The surface covered by the binder was a helix and its neighbouring loops on a portion of tight junction protein ZO-1, where acidic side chains lay among hydrophobic ones. The binder was a nanobody, numbered here sequentially along the chain and not by an antibody scheme.

Target sequence: GSHMRPSMKLVKFRKGDSVGLRLAGGNDVGIFVAGVLEDSPAAKEGLEEGDQILRVNNVDFTNIIREEAVLFLLDLPKGEEVTILAQKKKAAGGGLWFSDWL

Starting nanobody sequence: QVQLVESGGGLVQAGGSLRLSCAASGSTFIFDYMGWYRQAPGKQRDFLAVITRSGRTLYADSVKGRFTISRDNAKNTAYLQMNSLKVEDTAVYYCAALKLGPRNTEYWGQGTQVTVSS

The two are predicted to dock like this:
Amino acid sequence: GSHMRPSMKLVKFRKGDSVGLRLAGGNDVGIFVAGVLEDSPAAKEGLEEGDQILRVNNVDFTNIIREEAVLFLLDLPKGEEVTILAQKKKAAGGGLWFSDWL
Amino acid sequence: QVQLVESGGGLVQAGGSLRLSCAASGSTFIFDYMGWYRQAPGKQRDFLAVITRSGRTLYADSVKGRFTISRDNAKNTAYLQMNSLKVEDTAVYYCAALKLGPRNTEYWGQGTQVTVSS
Repeated sequence: GSHMRPSMKLVKFRKGDSVGLRLAGGNDVGIFVAGVLEDSPAAKEGLEEGDQILRVNNVDFTNIIREEAVLFLLDLPKGEEVTILAQKKKAAGGGLWFSDWL
Repeated sequence: QVQLVESGGGLVQAGGSLRLSCAASGSTFIFDYMGWYRQAPGKQRDFLAVITRSGRTLYADSVKGRFTISRDNAKNTAYLQMNSLKVEDTAVYYCAALKLGPRNTEYWGQGTQVTVSS
């Protein structure tokens, strides 16, 4: 089981046509939320710009390259429950790369 | 034991085409992702393309429109069609496969040389 720290969030929502996220990050720096679509299910459940994504469903996002992270989110079926374990960060992380809206 | 073996590399003139193949053996499962990377001497390994089990793809900007990744799940094989090759495409090309989970497992081939001459 997970050990939740005060800065951690567990966000659950159903995927619509998209997950409503934009990602930032790079090789060994991790995958971060660069944007959350206003009024999306992810936004309503509390996912915020700057959060580091640690896990999506049963998949480790701390050891995944950015392109694979993008494709994982794109390939989730519409209607599938999405559970994101995220950690709020004070300073902007994520390196120089940003995805398109997913 | 899982092995990935690349083939199809070689010498080609600029503007030419090559098709790389990556055959997996020893796997009792279909990989979640298969992808292609390349590494020129003294440089970092660069992402080129990745394809999901369902066929969704993503490409590096440097190869969009010129390279096409595909896969055959029944053969556990991935392909990279490379068109309009340039001298700067010269590198060792690596196939990779990924099994996603609580701890992701990566598999890598040994690489195949592609040399593009002017």

All structures and effects on binding were computational judgments drawn from predicted interfaces, and none was measured. Every change was made in the nanobody, and each mutant was built on and compared with the best design so far.

The first mutant changed serine 54 to tyrosine in CDR2. The starting design had no reliable pose, so the serine had no assignable partners. With this change, recognition of the target was predicted to deteriorate, and serine was kept. The mutant could not be placed reliably either, leaving no contacts to explain the difference.

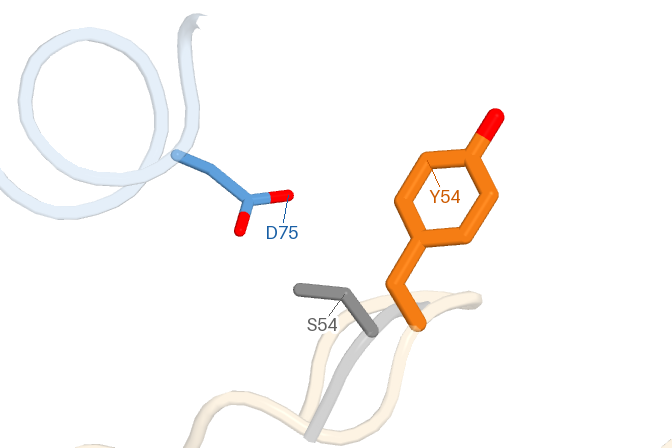
Serine 54 to tyrosine near target Asp75, with the old side chain in gray, the new one in orange and target residues in blue. Only one of the repeated predictions is pictured each time, with dashes for its possible hydrogen bonds; some don't hold up in repeat predictions, and the text doesn't count them.

Valine 50 to methionine, also in CDR2, was examined next, again with no dependable contacts for the old residue. The prediction was greatly enhanced binding, and the mutant became the best design so far. It adopted a well-defined pose, with Met50 against target Glu68 and Leu71. The longer, flexible side chain probably reached a part of the helix that valine could not.

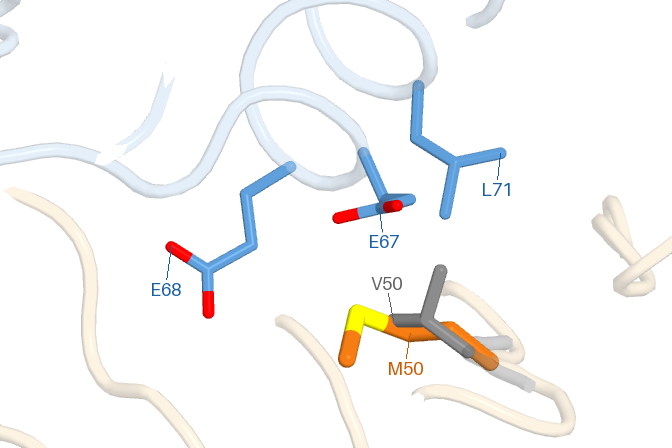
Valine 50 to methionine, with target Glu67, Glu68 and Leu71.

Serine 54, which in this pose hydrogen-bonded to target Asp75, was then changed to arginine. Owing to the change, the modelled complex strengthened, and Arg54 was carried forward. It formed a salt bridge with Asp75 and lay against target Pro77. A long cationic side chain apparently suited this acidic end of the helix better than a short neutral one.

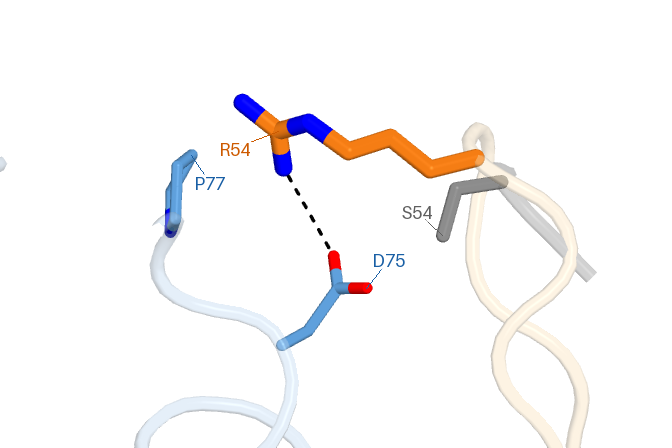
Serine 54 to arginine, with target Asp75 and Pro77.

In CDR1, tyrosine 33 was changed to tryptophan. The tyrosine had rested on target Glu68, Leu71 and Phe72 and hydrogen-bonded to the backbone of Glu68 and Phe72. Recognition was expected to deteriorate sharply, so the change was dropped. No reliable pose remained, suggesting that the double ring was too large for this closely fitted position.

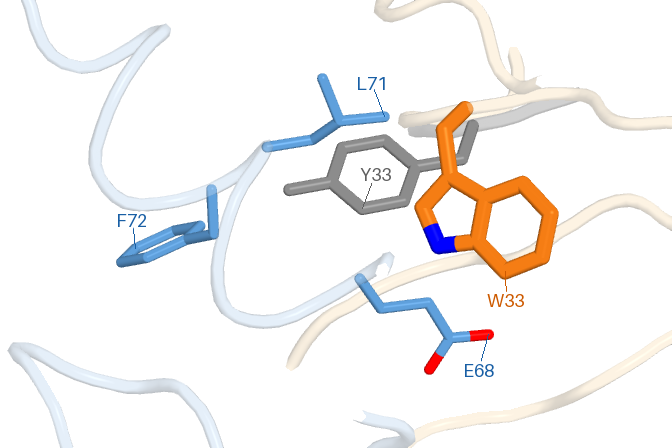
Tyrosine 33 to tryptophan, with target Glu68, Leu71 and Phe72.

Leucine 58 of CDR2, in contact with target Glu67 and Leu71, was changed to tyrosine. The calculation indicated much reduced binding, and leucine stayed. Tyrosine touched the same two residues, and nanobody Arg56 even gained a salt bridge with target Asp75. The contacts did not account for the loss, although a rigid ring may have fitted the helix less well.

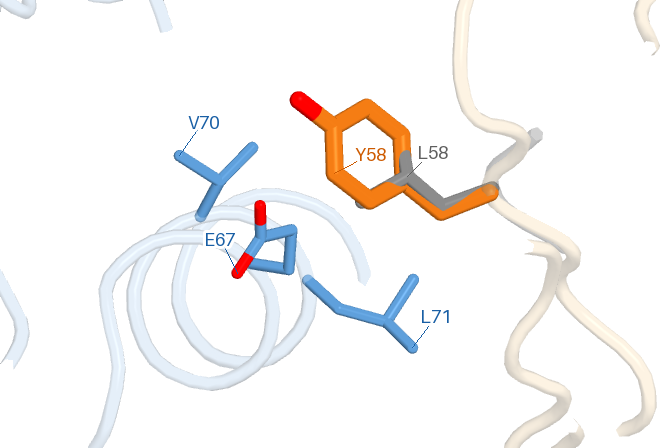
Leucine 58 to tyrosine, with target Glu67, Val70 and Leu71.

In CDR3, leucine 100 was changed to tryptophan at a position that touched target Val59 and Phe72. The predicted complex weakened as a result, and the mutant was set aside. Tryptophan kept both contacts and added target Ile64, but two hydrogen bonds disappeared, from nanobody Tyr33 to the target Glu68 backbone and from nanobody Gly101 to target Asp60. The extra bulk may have shifted the loop out of place.

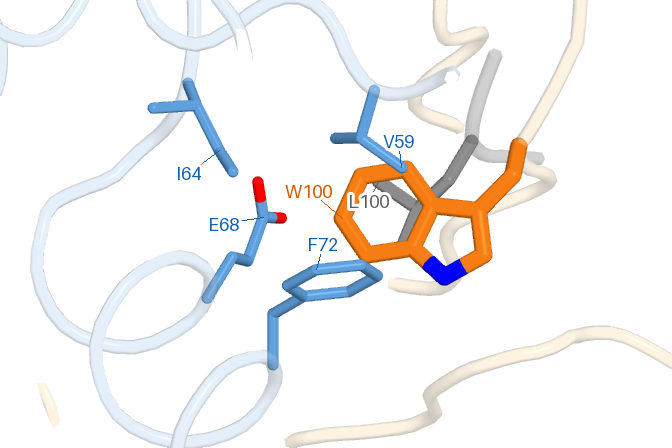
Leucine 100 to tryptophan, with target Val59, Ile64, Glu68 and Phe72.

The adjacent glycine 101, whose backbone hydrogen-bonded to that of target Asp60, was changed to methionine. Recognition was predicted to decline, and glycine was retained. Methionine leaned on target Asn58 and nanobody Leu58 picked up target Val70, but the backbone bond was gone. The loop possibly needed glycine's small size or conformational freedom to make that bond.

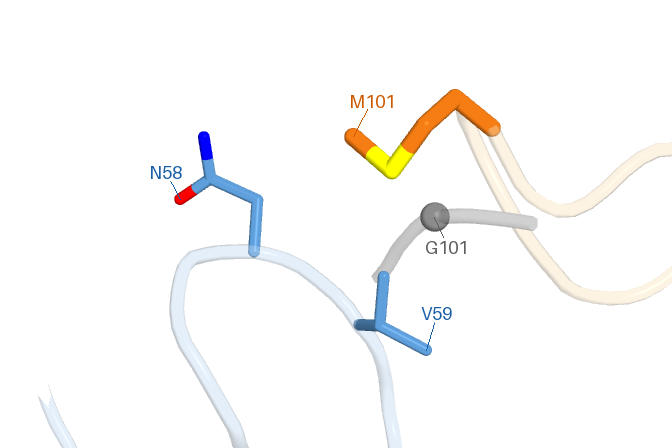
Glycine 101 to methionine, with target Asn58 and Val59.

Proline 102 to asparagine altered a CDR3 residue that only grazed target Asn58 and Asp60. The computed verdict was essentially no effect on binding, and proline remained. Asparagine, which unlike proline has a backbone NH, formed a backbone hydrogen bond with target Asn58. Its value may have been offset by the loss of proline's rigidity.

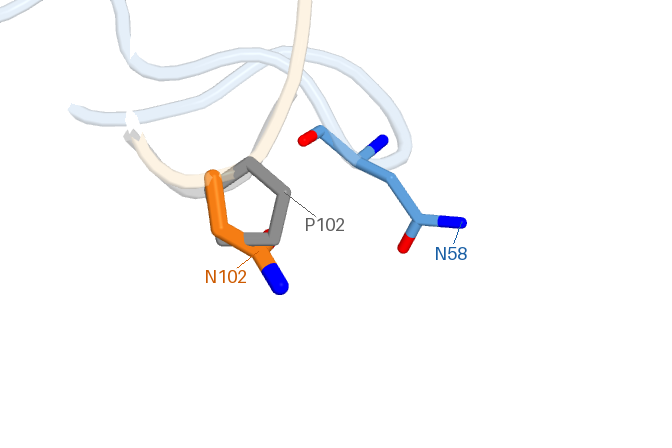
Proline 102 to asparagine, with target Asn58.

Glycine 101, the backbone partner of target Asp60, was next changed to serine. On account of this change the modelled complex weakened, and it was not adopted. Serine hydrogen-bonded to target Asn58, but the bond with Asp60 was again absent. Even a small side chain seemed to disturb the approach of the two backbones.

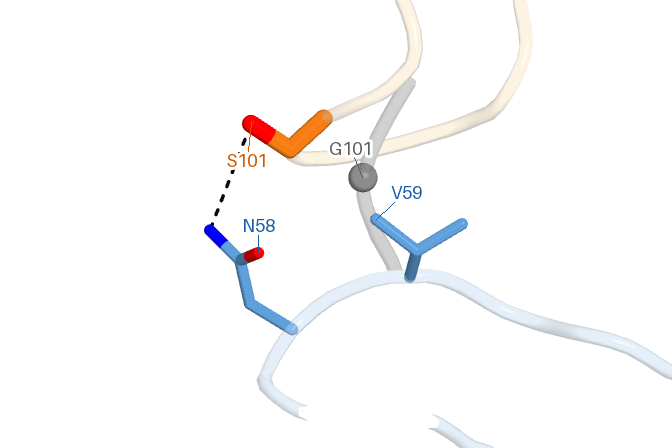
Glycine 101 to serine, with target Asn58 and Val59.

Another mutant changed glycine 101 to glutamine, at the same point of contact with target Asp60. Recognition was expected to deteriorate greatly, and glycine again stayed. As with methionine, the side chain met target Asn58, nanobody Leu58 reached target Val70, and the Asp60 bond was lost. Hydrophobic, small polar and long polar replacements had all removed that bond, which pointed to a need for glycine itself. The contacts did not show why glutamine cost the most.

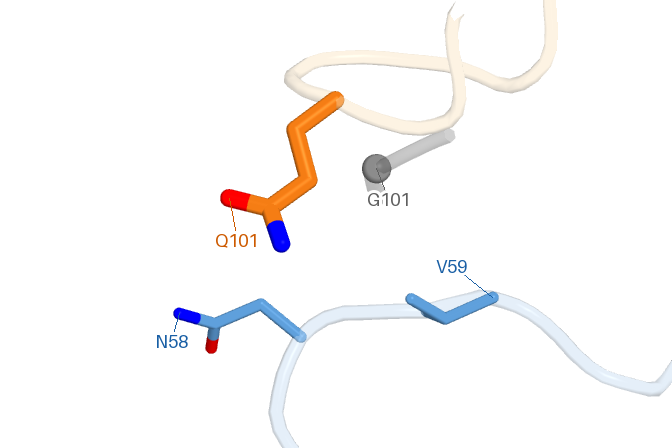
Glycine 101 to glutamine, with target Asn58 and Val59.

Threonine 52 of CDR2 was changed to lysine. The threonine had sat against target Leu71 and Asp75 and hydrogen-bonded to the latter. The prediction was severely reduced binding, and the change was discarded. The mutant had no dependable pose. Although its charge complemented Asp75, lysine was probably too long for a space that a compact hydroxyl-bearing residue had filled.

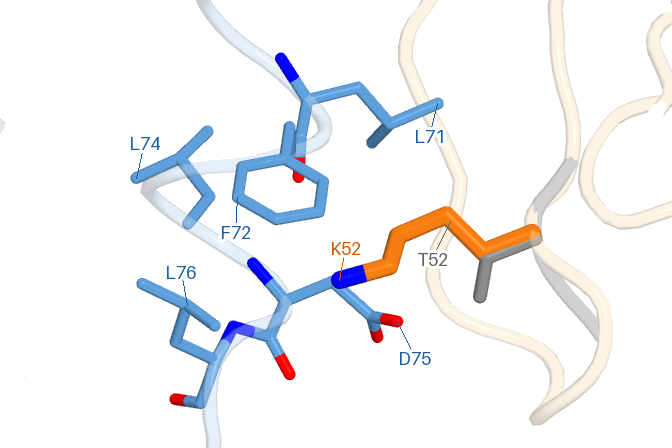
Threonine 52 to lysine, with the mutant laid onto the earlier design's pose beside target Leu71, Phe72, Leu74, Asp75 and Leu76.

Asparagine 104 of CDR3, hydrogen-bonded to the backbone of target Asp60 and Asn63, was changed to methionine. The computed complex weakened in consequence, so asparagine was kept. Methionine touched target Ile64 and nanobody Leu58 gained target Val70, but both bonds from position 104 were lost, as was that from nanobody Tyr33 to the target Glu68 backbone. Hydrophobic contact was apparently a poor substitute for an amide that paired with the target loop's backbone.

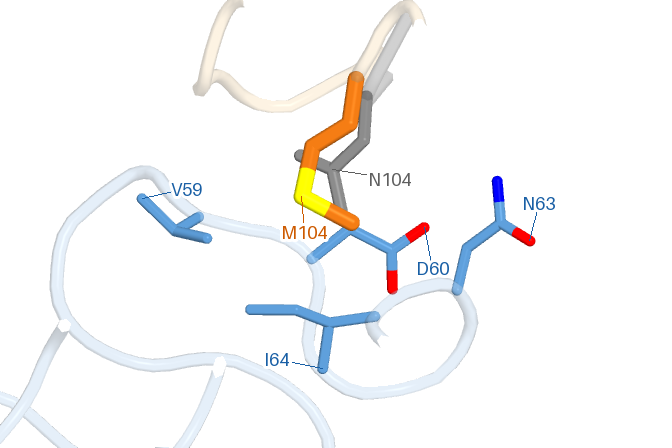
Asparagine 104 to methionine, with target Val59, Asp60, Asn63 and Ile64.

Tyrosine 33 was changed to phenylalanine, removing the hydroxyl from a residue that hydrogen-bonded to the target backbone and rested on Glu68, Leu71 and Phe72. Recognition was predicted to improve, and this mutant became the best design so far. Phenylalanine kept all three packing contacts without the hydrogen bonds. The hydroxyl may have cost more to bury than its bonds repaid, or crowded the helix, which would also fit the result with the larger tryptophan.

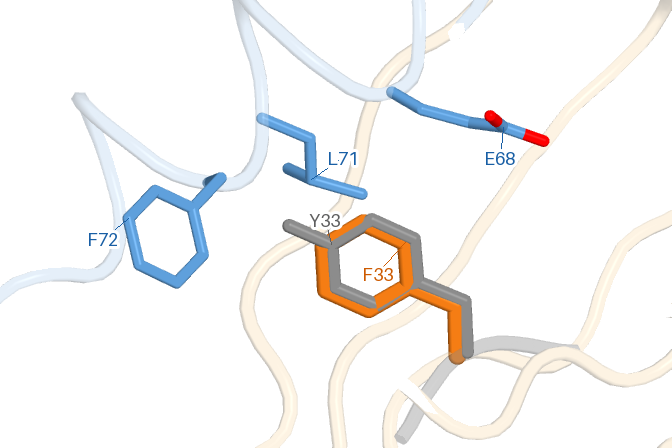
Tyrosine 33 to phenylalanine, with target Glu68, Leu71 and Phe72.

Leucine 58 of the nanobody, by then touching target Glu67, Val70 and Leu71, was changed to isoleucine. The calculation pointed to reduced binding, and leucine was retained. Isoleucine kept Val70 and Leu71 but lost Glu67. Since the two residues are isomers, shape was the likely cause, with branching nearer the backbone covering the helix less well.

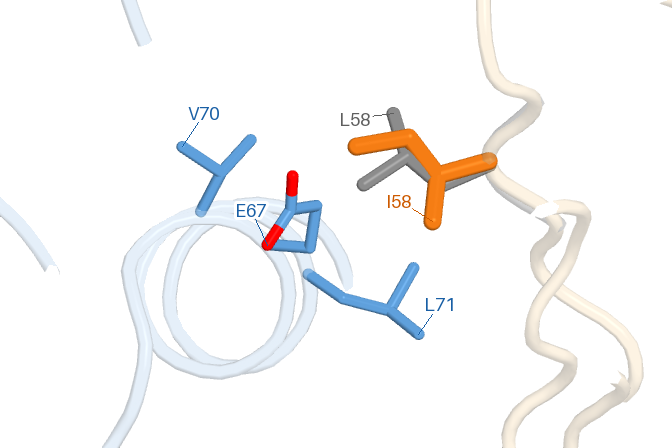
Leucine 58 to isoleucine, with target Glu67, Val70 and Leu71.

Methionine 50, which lay against target Glu68 and Leu71, was changed to tyrosine. Owing to this change the predicted complex weakened greatly, and methionine stayed. Tyrosine kept both partners and nanobody Leu100 gained target Ile64, but framework Phe47 lost its packing against target Glu67, as did nanobody Arg56 against target Asp75. The stiff ring probably tilted the binder. Taken with valine, this suggested that the position needed both reach and flexibility.

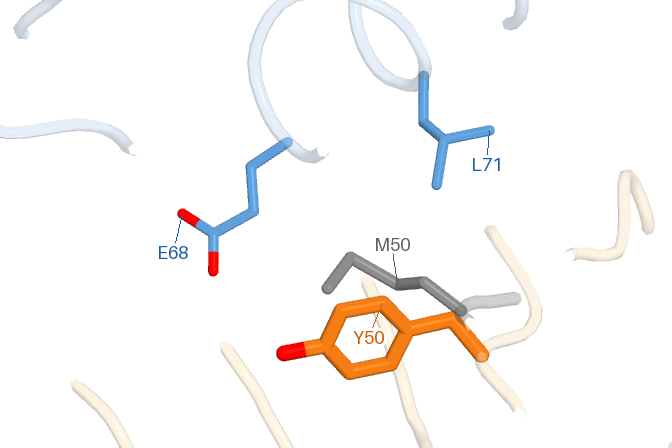
Methionine 50 to tyrosine, with target Glu68 and Leu71.

Glutamate 106 of CDR3, which sat close to the like-charged target Glu68, was changed to arginine. Recognition was expected to improve, and the change was carried forward. Arginine formed a salt bridge with Glu68, hydrogen-bonded to the backbone of target Asn63 and lay along target Ile65. Replacing repulsion with attraction was the likely benefit, though it could not be separated from the other new contacts.

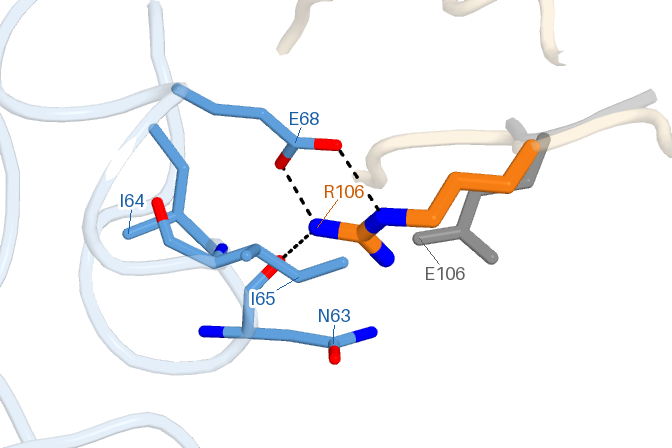
Glutamate 106 to arginine, with target Asn63, Ile64, Ile65 and Glu68.

Threonine 57 to aspartate altered a CDR2 residue that merely brushed target Leu71. The prediction was no appreciable effect on binding, and threonine was left in place. Aspartate made equally little contact, so the position was probably too peripheral for its charge to matter.

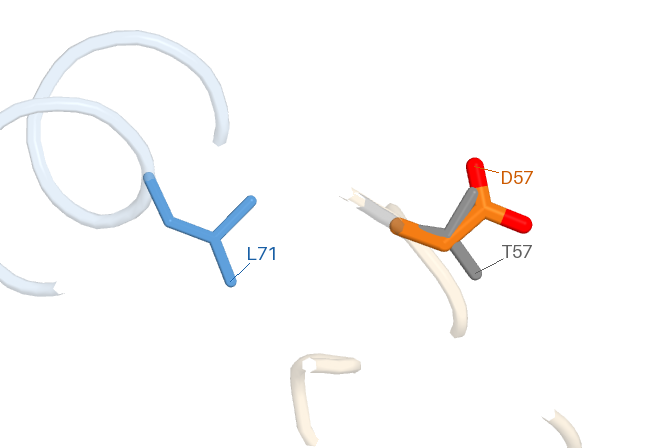
Threonine 57 to aspartate, with target Leu71.

Nanobody leucine 58, still against target Glu67, Val70 and Leu71, was changed to lysine. The modelled complex weakened as a result, and the mutant was not kept. Lysine touched all three residues but made no salt bridge with Glu67. The contacts alone did not explain the loss, but together with tyrosine and isoleucine the result suggested that both leucine's shape and its nonpolar character suited this patch.

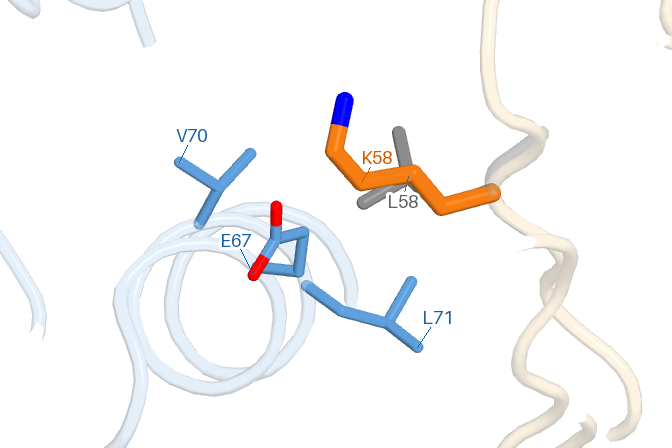
Leucine 58 to lysine, with target Glu67, Val70 and Leu71.

The best design overall combined valine 50 to methionine, serine 54 to arginine, tyrosine 33 to phenylalanine and glutamate 106 to arginine. It had a confidently modelled interface and was predicted to bind far better than the starting nanobody.

Final nanobody sequence: QVQLVESGGGLVQAGGSLRLSCAASGSTFIFDFMGWYRQAPGKQRDFLAMITRRGRTLYADSVKGRFTISRDNAKNTAYLQMNSLKVEDTAVYYCAALKLGPRNTRYWGQGTQVTVSS

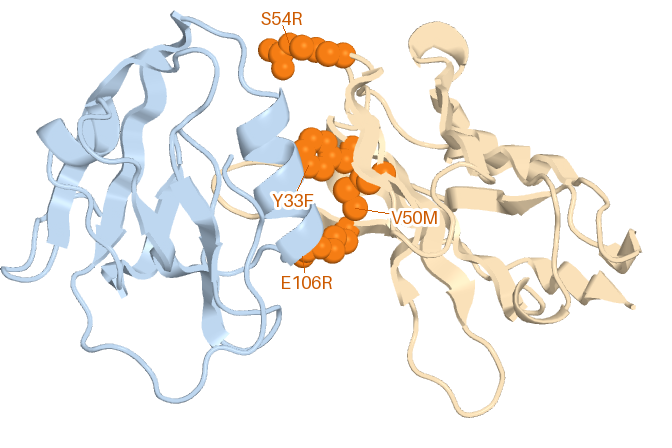
The whole final complex, with the target in pale blue, the binder in pale orange and the side chains that differ from the start as orange spheres.

The predictions favored a closely fitted hydrophobic centre over the target helix around Leu71 and Phe72. In the nanobody, this meant phenylalanine at 33, flexible methionine at 50 and leucine at 58, with Leu100 bridging target Val59 and Phe72. Nanobody Phe47, Arg56 and Leu98 also touched the helix but were never varied. Around this centre, the predictions favored arginine at 54 and 106, facing target Asp75 and Glu68 respectively, and compact threonine at 52 to hydrogen-bond with Asp75. Against the backbone of the target loop at Asp60 and Asn63, they favored glycine at 101 and asparagine at 104. Nanobody positions 57 and 102 each tolerated the one alternative tried.

The predictions disfavored bulkier aromatic residues at nanobody positions 33, 50, 58 and 100, isoleucine or lysine at 58, lysine at 52, methionine at 104, every side chain tried at 101, and an acidic residue beside target Glu68. Added contacts generally did not help predicted binding when they came at the expense of existing packing or of hydrogen bonds to the target loop.